# Side-chain swaps in a nanobody against a shark S100-A1-like protein

The binder covers a mostly helical surface of an S100-A1-like protein from sharks (Selachii), where nonpolar side chains lie among charged ones. It is a 114-residue nanobody with three binding loops, CDR1 to CDR3. All structures and outcomes here come from computation, not experiment.

Target sequence: MSFELSQVNCALQTLLKVFKDAASSDNDKTTLNRKELYDLIQNQLPSIVQDDFDERFEGFYSCLEGGSNSKVNFKEFMCLLATIVVCREEQS

Starting binder: DVQLQESGGGLVQAGGSLRLSCAASGSIADALIIGWWRQAPGKEREFVARILRADGIRLADSVKGRFTISIDSAENTLALQMNRLKPEDTAVYYCFAFRSYLYWGQGTQVTVSS

Folding the sequences together gives this model.
Amino acid sequence: MSFELSQVNCALQTLLKVFKDAASSDNDKTTLNRKELYDLIQNQLPSIVQDDFDERFEGFYSCLEGGSNSKVNFKEFMCLLATIVVCREEQS
Amino acid sequence: DVQLQESGGGLVQAGGSLRLSCAASGSIADALIIGWWRQAPGKEREFVARILRADGIRLADSVKGRFTISIDSAENTLALQMNRLKPEDTAVYYCFAFRSYLYWGQGTQVTVSS
């Protein structure tokens, strides 16, 4: 079966590029620190920051081993995005 | 809202085992991150273990090799198996769940005597 994966594939490639670009502002290109992650969300999803996102963001970090000092890999980044999407869908 | 209820705490001698359970009012499979904290008297809350749907299991270094975290989807519970317990493991243990917001239970006391 051949089908165009262009929309999903493009979205995934875009997410990976955005993650890598944000991670390159420090020496570790495979993870985001807390500031890098927050800035990424604020810049890319500003409408989400208008909700109670700060509370949810703090909750996310409370679940990580290093707390506020945790570095977030791509899988954890995608998990946070999933929570944002789910929260948004539940509110509409 | 998610309601969480811990159970299984108690008094155990060093070297012993306990199994903690956490029951949830909603489907535990809907949480993206679930896990355990602990807090000893006069100390800050300490991460113990978590399951992240996309990235699997993480345990604190102090409990690796001794503790195991698991989900029983059929019973809708989170479990923490604690083996080779030490007096330093004495604490109130809290389960937590995160989907859109962070929820946690009231805790269950674990006391390890030497």

Numbering runs sequentially along each chain, not by an antibody scheme. Each variant is made from the running best, initially the starting binder, and compared with it.

## L32T/S100K

Binder Leu32, in CDR1, rests against target Cys79, Ala82 and Thr83. Ser100, in CDR3, meets target Cys87. Does L32T/S100K represent an improvement in predicted binding?

Result: No, it is neither better nor worse. Thr32 loses target Ala82 but hydrogen-bonds to Thr83, while Lys100 adds a salt bridge to target Asp52 and contact with Arg56. These polar gains may only repay the cost of shedding water.

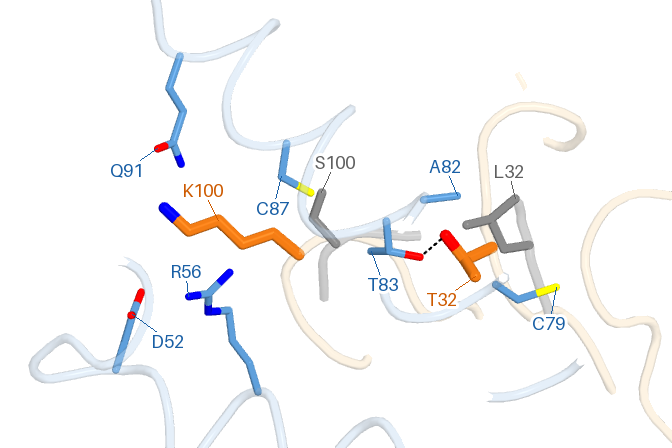
L32T/S100K near target Asp52, Arg56, Cys79 and Thr83, with old side chains gray, new ones orange and target residues blue. The close-ups each come from a single predicted structure, whose polar contacts are dashed; only those that persist from model to model count as bonds in the text.

## L32I/R50G

Binder Leu32 touches target Cys79, Ala82 and Thr83, and Arg50, in CDR2, pairs with target Glu76. Is L32I/R50G predicted to be a stronger binder?

Result: No, weaker, and its placement on the target is uncertain. Glycine cannot keep the salt bridge and isoleucine changes the shape at 32; either could matter.

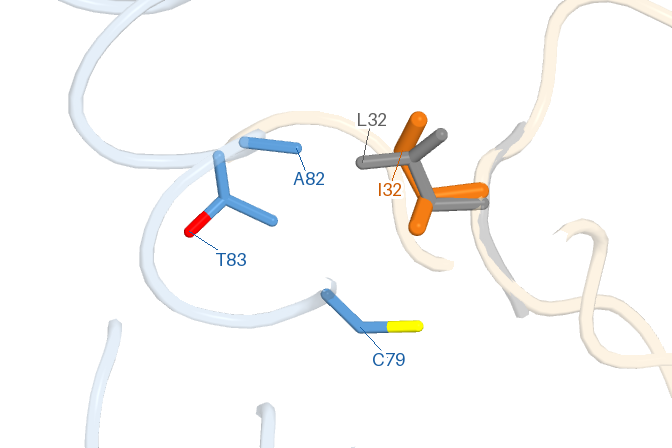
L32I beside target Cys79, Ala82 and Thr83.

## Y101L

Binder Tyr101, in CDR3, lies against target Asp52, Glu55 and Arg56 and hydrogen-bonds to Asp52. How is predicted binding affected by Y101L?

Result: Negatively, and no reliable pose emerges. Leucine has neither the hydroxyl nor the flat ring, both of which probably suit this charged patch.

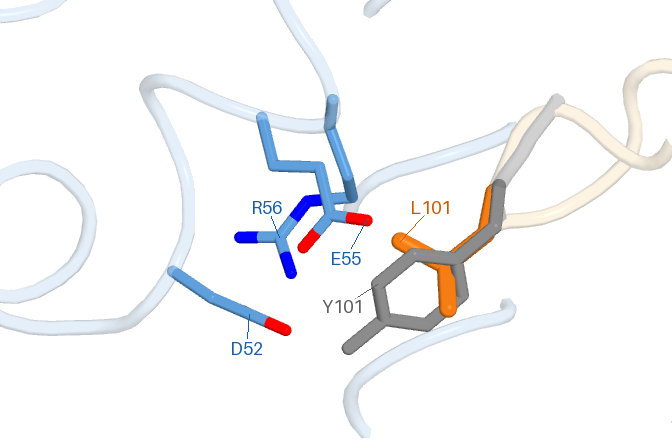
Y101L beside target Asp52, Glu55 and Arg56.

## L52F

Binder Leu52, in CDR2, contacts target Cys79. What would you expect from L52F?

Result: Expect much stronger binding; this becomes the running best. Phe52 lies against target Phe60 and Glu76. Binder Leu32 now reaches target Phe60 and Leu80, and binder Ile33 reaches Leu64, although some contacts elsewhere lapse. The ring likely completes a hydrophobic cluster around target Phe60.

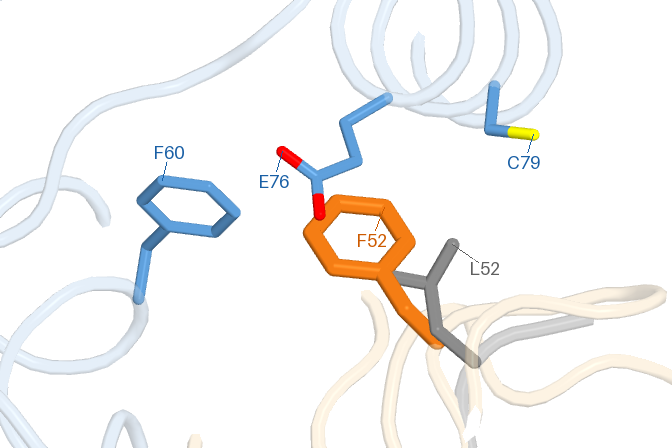
L52F among target Phe60, Glu76 and Cys79.

## F52Y/F96L

Binder Phe52 meets target Phe60 and Glu76, while Phe96, in CDR3, touches target Cys63. Claim: F52Y/F96L is a better predicted binder than the running best. Agree or disagree?

Result: Disagree; it is about equal. Tyr52 keeps the ring's contacts, adds target Leu64 and hydrogen-bonds to the Glu76 backbone. Leu96 still touches Cys63, but binder Trp37 loses its hydrogen bond to that residue's backbone. Gains and losses may cancel.

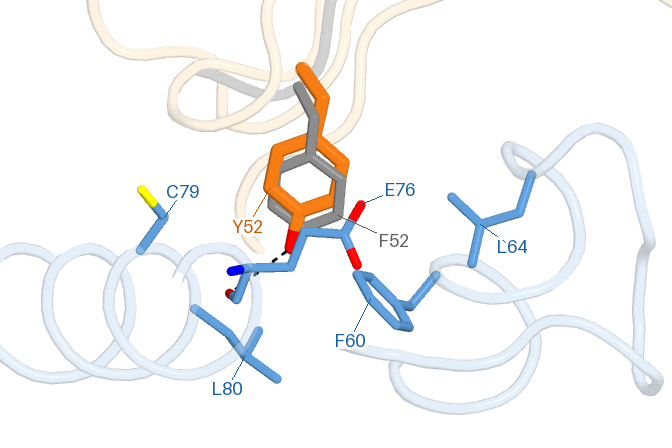
F52Y near target Phe60, Leu64 and Glu76.

## L32T/F98N

Binder Leu32 now sits against target Phe60, Cys79 and Leu80. Phe98, in CDR3, covers target Gly59 and Phe60. Does L32T/F98N improve modelled binding?

Result: No, it is a regression. Thr32 hydrogen-bonds to target Thr83 but loses Phe60, and Asn98 trades Gly59 for Cys63. Smaller, polar side chains probably cover this nonpolar area poorly, though their effects cannot be separated.

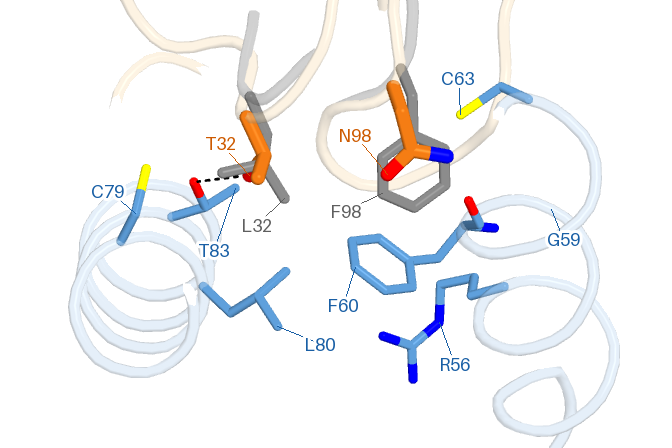
L32T/F98N around target Gly59, Phe60, Cys63 and Thr83.

## R53Y/D55Q

In the binder's CDR2, Arg53 only grazes target Cys79, and Asp55 only grazes target Lys75. Is R53Y/D55Q a stronger binder in the model?

Result: No, it is predicted to bind about as well. Tyr53 remains marginal, and Gln55 settles against target Glu76. Neither old side chain had much contact to lose, which may explain the tolerance.

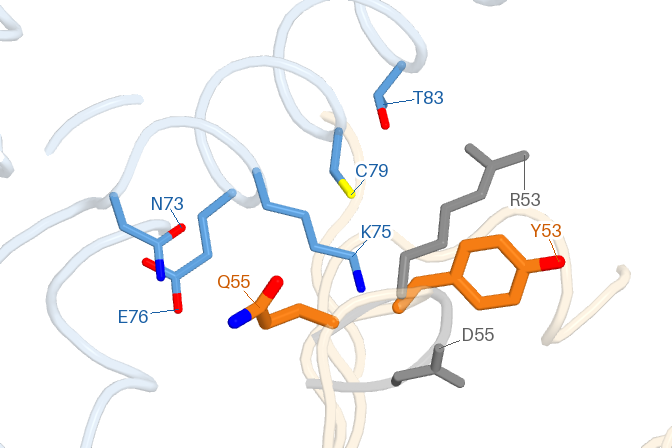
R53Y/D55Q near target Lys75, Glu76 and Cys79.

## F52W

Binder Phe52 presents its ring to target Phe60 and Glu76. How is computed binding affected by F52W?

Result: It isn't, really. Trp52 keeps those partners and adds target Leu64. The site appears to accept a larger ring without rewarding it.

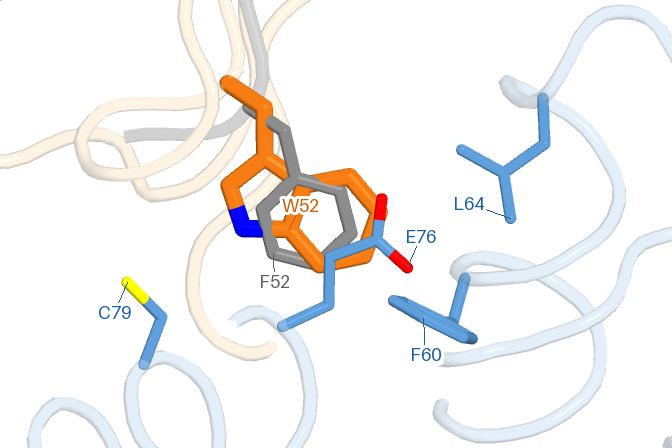
F52W among target Phe60, Leu64 and Glu76.

## R50N

In the running best, binder Arg50 makes only faint contact with target Glu76. What would you expect from R50N?

Result: Expect roughly unchanged binding. Asn50 hydrogen-bonds to the target's Cys63 backbone, while binder Trp37 loses its bond there. Binder Arg58 switches its salt bridge from target Glu65 to Glu76. The polar network seems able to rearrange at little cost.

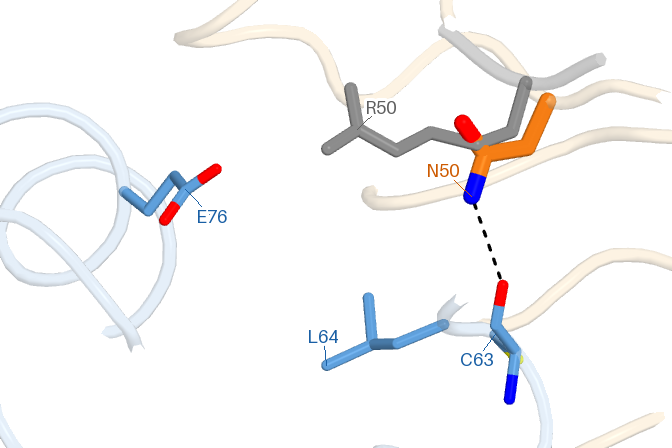
R50N near target Cys63, Leu64 and Glu76.

## R50V/F52Y

Binder Arg50 brushes target Glu76, and Phe52 contacts target Phe60 and Glu76. Claim: R50V/F52Y is predicted to outdo the running best. Agree or disagree?

Result: Disagree; it is predicted to bind far worse, with no dependable pose. Tyr52 was tolerated alongside F96L, so suspicion falls on valine, which can form neither arginine's salt bridge nor asparagine's hydrogen bond. It is not tested alone, however.

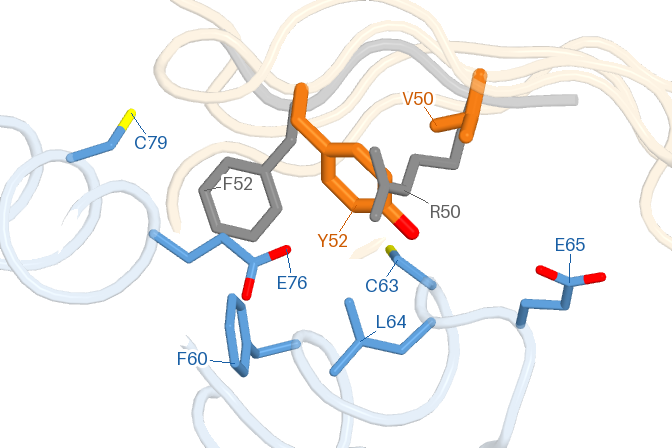
R50V/F52Y near target Phe60, Glu65 and Glu76.

## F96R/L102M

In CDR3, binder Phe96 touches target Cys63, and Leu102 touches target Gly59 and Cys63. Does F96R/L102M represent a predicted improvement?

Result: No, a regression. Met102 keeps leucine's partners, and Arg96 retains Cys63 while hydrogen-bonding to the target's Ser62 backbone. Binder Trp37 loses its hydrogen bond, but it also did so in variants that held level. An unpaired charge at 96 is a possible, unproven cause.

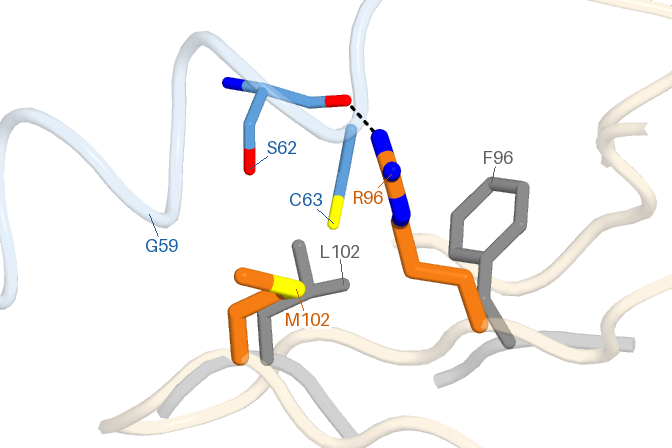
F96R/L102M beside target Gly59, Ser62 and Cys63.

## R58V/S100Q

Binder Arg58, in CDR2, forms a salt bridge with target Glu65, while Ser100 skims target Arg56 and Cys87. Is R58V/S100Q a stronger predicted binder?

Result: Yes, stronger, and the pair joins Phe52 in the running best. Val58 rests against Glu65, and Gln100 makes firmer contact with Cys87. Closer packing may outweigh the lost salt bridge, but neither swap can be credited alone.

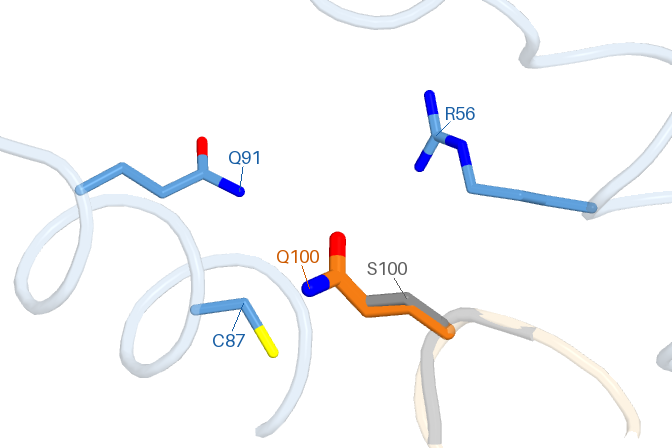
S100Q near target Arg56, Cys87 and Gln91.

## R53G

Binder Arg53 now has no lasting contact with the target. How is modelled binding affected by R53G?

Result: Positively, so Gly53 is carried forward. It only grazes target Cys79, which does not explain the gain. Binder Phe52 picks up target Leu64, suggesting that glycine lets CDR2 settle, even though binder Asp30 comes near the like-charged target Glu90.

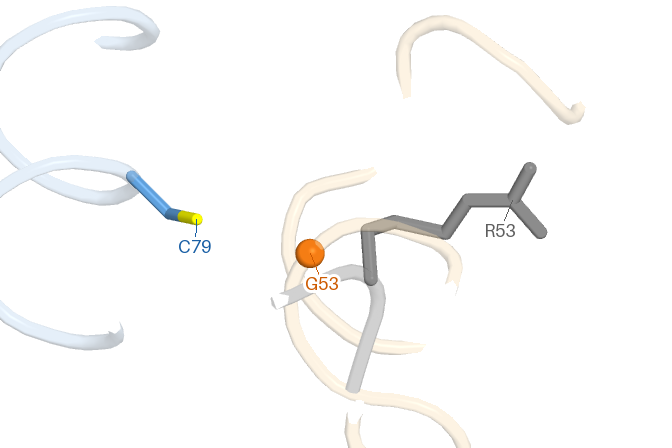
R53G near target Cys79.

## F98L

Binder Phe98 spans target Arg56, Gly59 and Phe60. What would you expect from F98L?

Result: Expect weaker binding. Leu98 keeps Phe60 and gains Cys63 but gives up Arg56 and Gly59, and binder Tyr101 loses target Glu55. Hydrophobicity alone seems insufficient: a flat ring probably fits better over the helix surface that glycine leaves open.

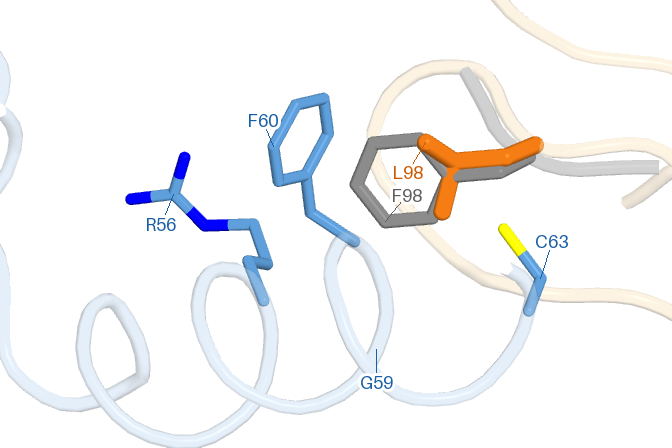
F98L beside target Arg56, Gly59, Phe60 and Cys63.

## I33F/R50V

Binder Ile33, in CDR1, nestles against target Phe60, Cys63 and Leu64. Arg50 now forms salt bridges with target Glu65 and Glu76. Claim: I33F/R50V has better predicted binding than the running best. Agree or disagree?

Result: Disagree; the prediction is far worse, and the pose is unresolved. Valine again removes the polar group at 50, but a bulky Phe33 might also crowd the hydrophobic cluster.

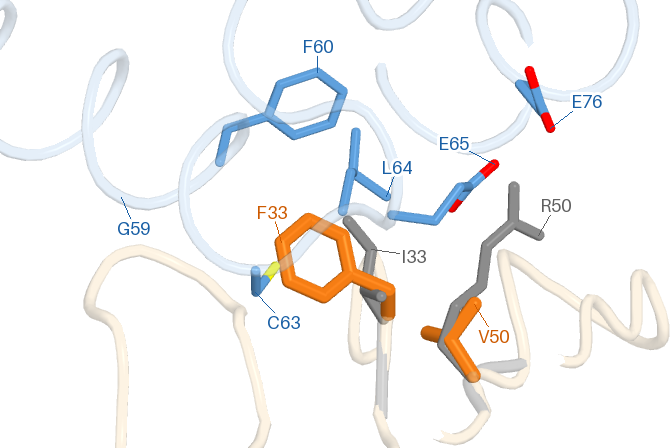
I33F/R50V, laid onto the earlier design's pose, near target Phe60, Leu64, Glu65 and Glu76.

## F52M/G53S

Binder Phe52 contacts target Phe60, Leu64 and Glu76, and Gly53 lightly touches target Cys79. Does F52M/G53S improve computed binding?

Result: No, it is a regression. Met52 loses Leu64, Ser53 stays marginal, and binder Arg50 loses its bridge to target Glu65. Methionine may fill the site less well than a ring, serine may restrict the loop, or both.

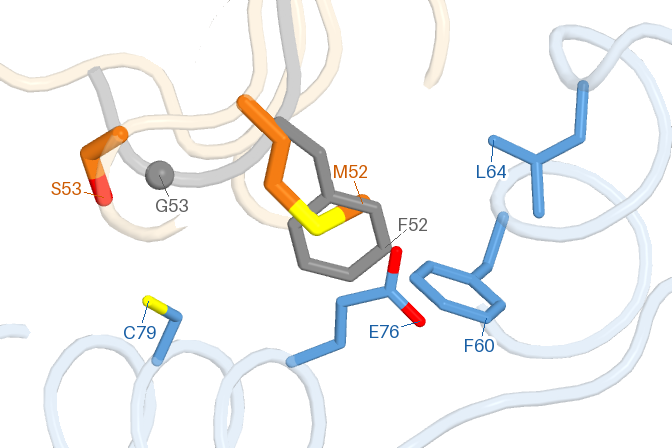
F52M/G53S near target Phe60, Leu64, Glu76 and Cys79.

## F98V

Binder Phe98 lies across target Arg56, Gly59 and Phe60. Is F98V predicted to be a stronger binder?

Result: No, it is far weaker. Val98 reaches only target Cys63. Binder Arg99 and Gln100 lose target Cys87 and Tyr101 loses Glu55, although Gln100 gains a hydrogen bond to target Gln91. Valine fares worse than leucine, suggesting that bulk here also holds CDR3 in position.

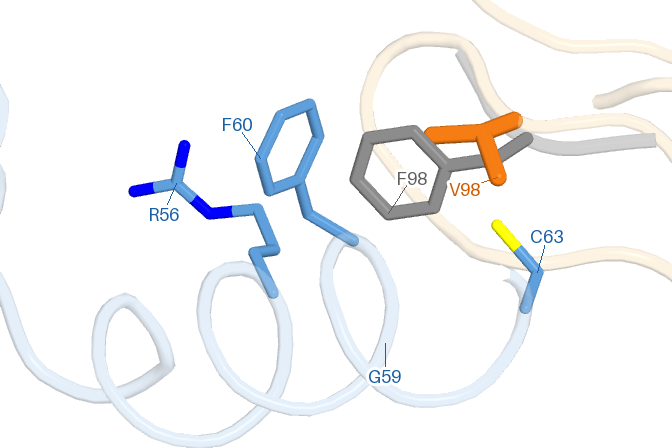
F98V beside target Arg56, Gly59, Phe60 and Cys63.

## F52K

Binder Phe52 sits among target Phe60, Leu64 and the acidic Glu76. How is predicted binding affected by F52K?

Result: Very negatively. Lys52 forms a salt bridge with Glu76 but loses Phe60 and Leu64, and binder Arg50 loses its own bridge to Glu76. The swap apparently sacrifices hydrophobic packing merely to replace an existing charge pair.

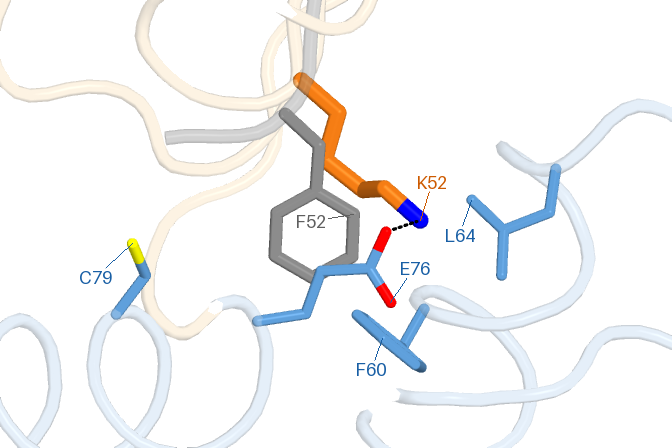
F52K among target Phe60, Leu64 and Glu76.

## F52Q/F98N

Binder Phe52 and Phe98 share target Phe60, with Phe52 also touching Leu64 and Glu76, and Phe98 touching Arg56 and Gly59. What would you expect from F52Q/F98N?

Result: Expect much weaker binding, with no trustworthy pose. Replacing both rings with polar amides probably dismantles the hydrophobic core, consistent with the single swaps that removed either ring.

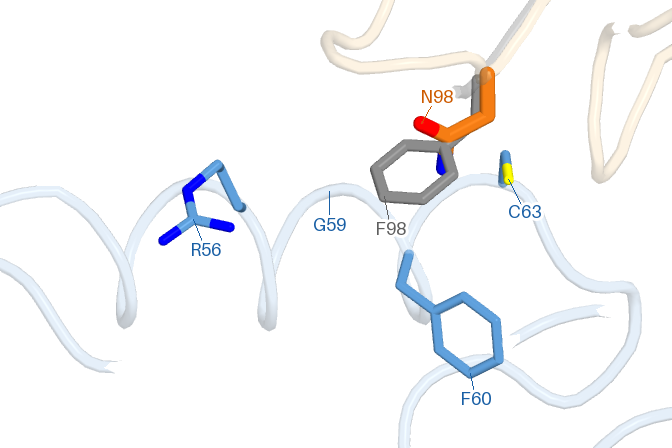
F98N, laid onto the earlier design's pose, beside target Arg56, Gly59 and Phe60.

## The final design

The best design overall carries L52F/R53G/R58V/S100Q. It is predicted to bind far better than the starting binder, and its interface is modelled with confidence.

Final binder: DVQLQESGGGLVQAGGSLRLSCAASGSIADALIIGWWRQAPGKEREFVARIFGADGIVLADSVKGRFTISIDSAENTLALQMNRLKPEDTAVYYCFAFRQYLYWGQGTQVTVSS

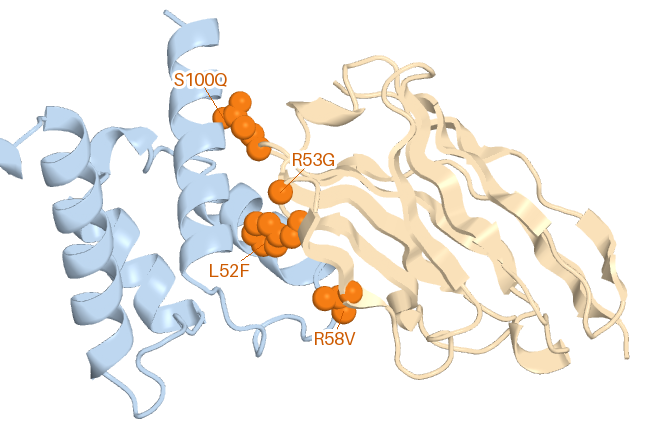
The final complex, with the target pale blue, the binder pale orange and side chains that differ from the start as orange spheres.

## What this target wants

The predictions favor hydrophobic cover around target Phe60. Binder position 52 does best with an aromatic ring: phenylalanine suffices, and tryptophan does about as well. Position 98 prefers phenylalanine to leucine and especially to valine. Binder Leu32 and Ile33 complete the cluster, though neither is tested alone.

Around this core, the models favor tyrosine at binder position 101, facing target Asp52, Glu55 and Arg56, and a polar side chain, arginine or asparagine, at 50. They also favor glycine at 53, and Val58 with Gln100 as a pair.

The predictions argue against small or charged replacements for the core rings, against leucine at 101, and probably against valine at 50. An added hydrogen bond or salt bridge brings no predicted gain in these variants when it comes at the cost of hydrophobic packing.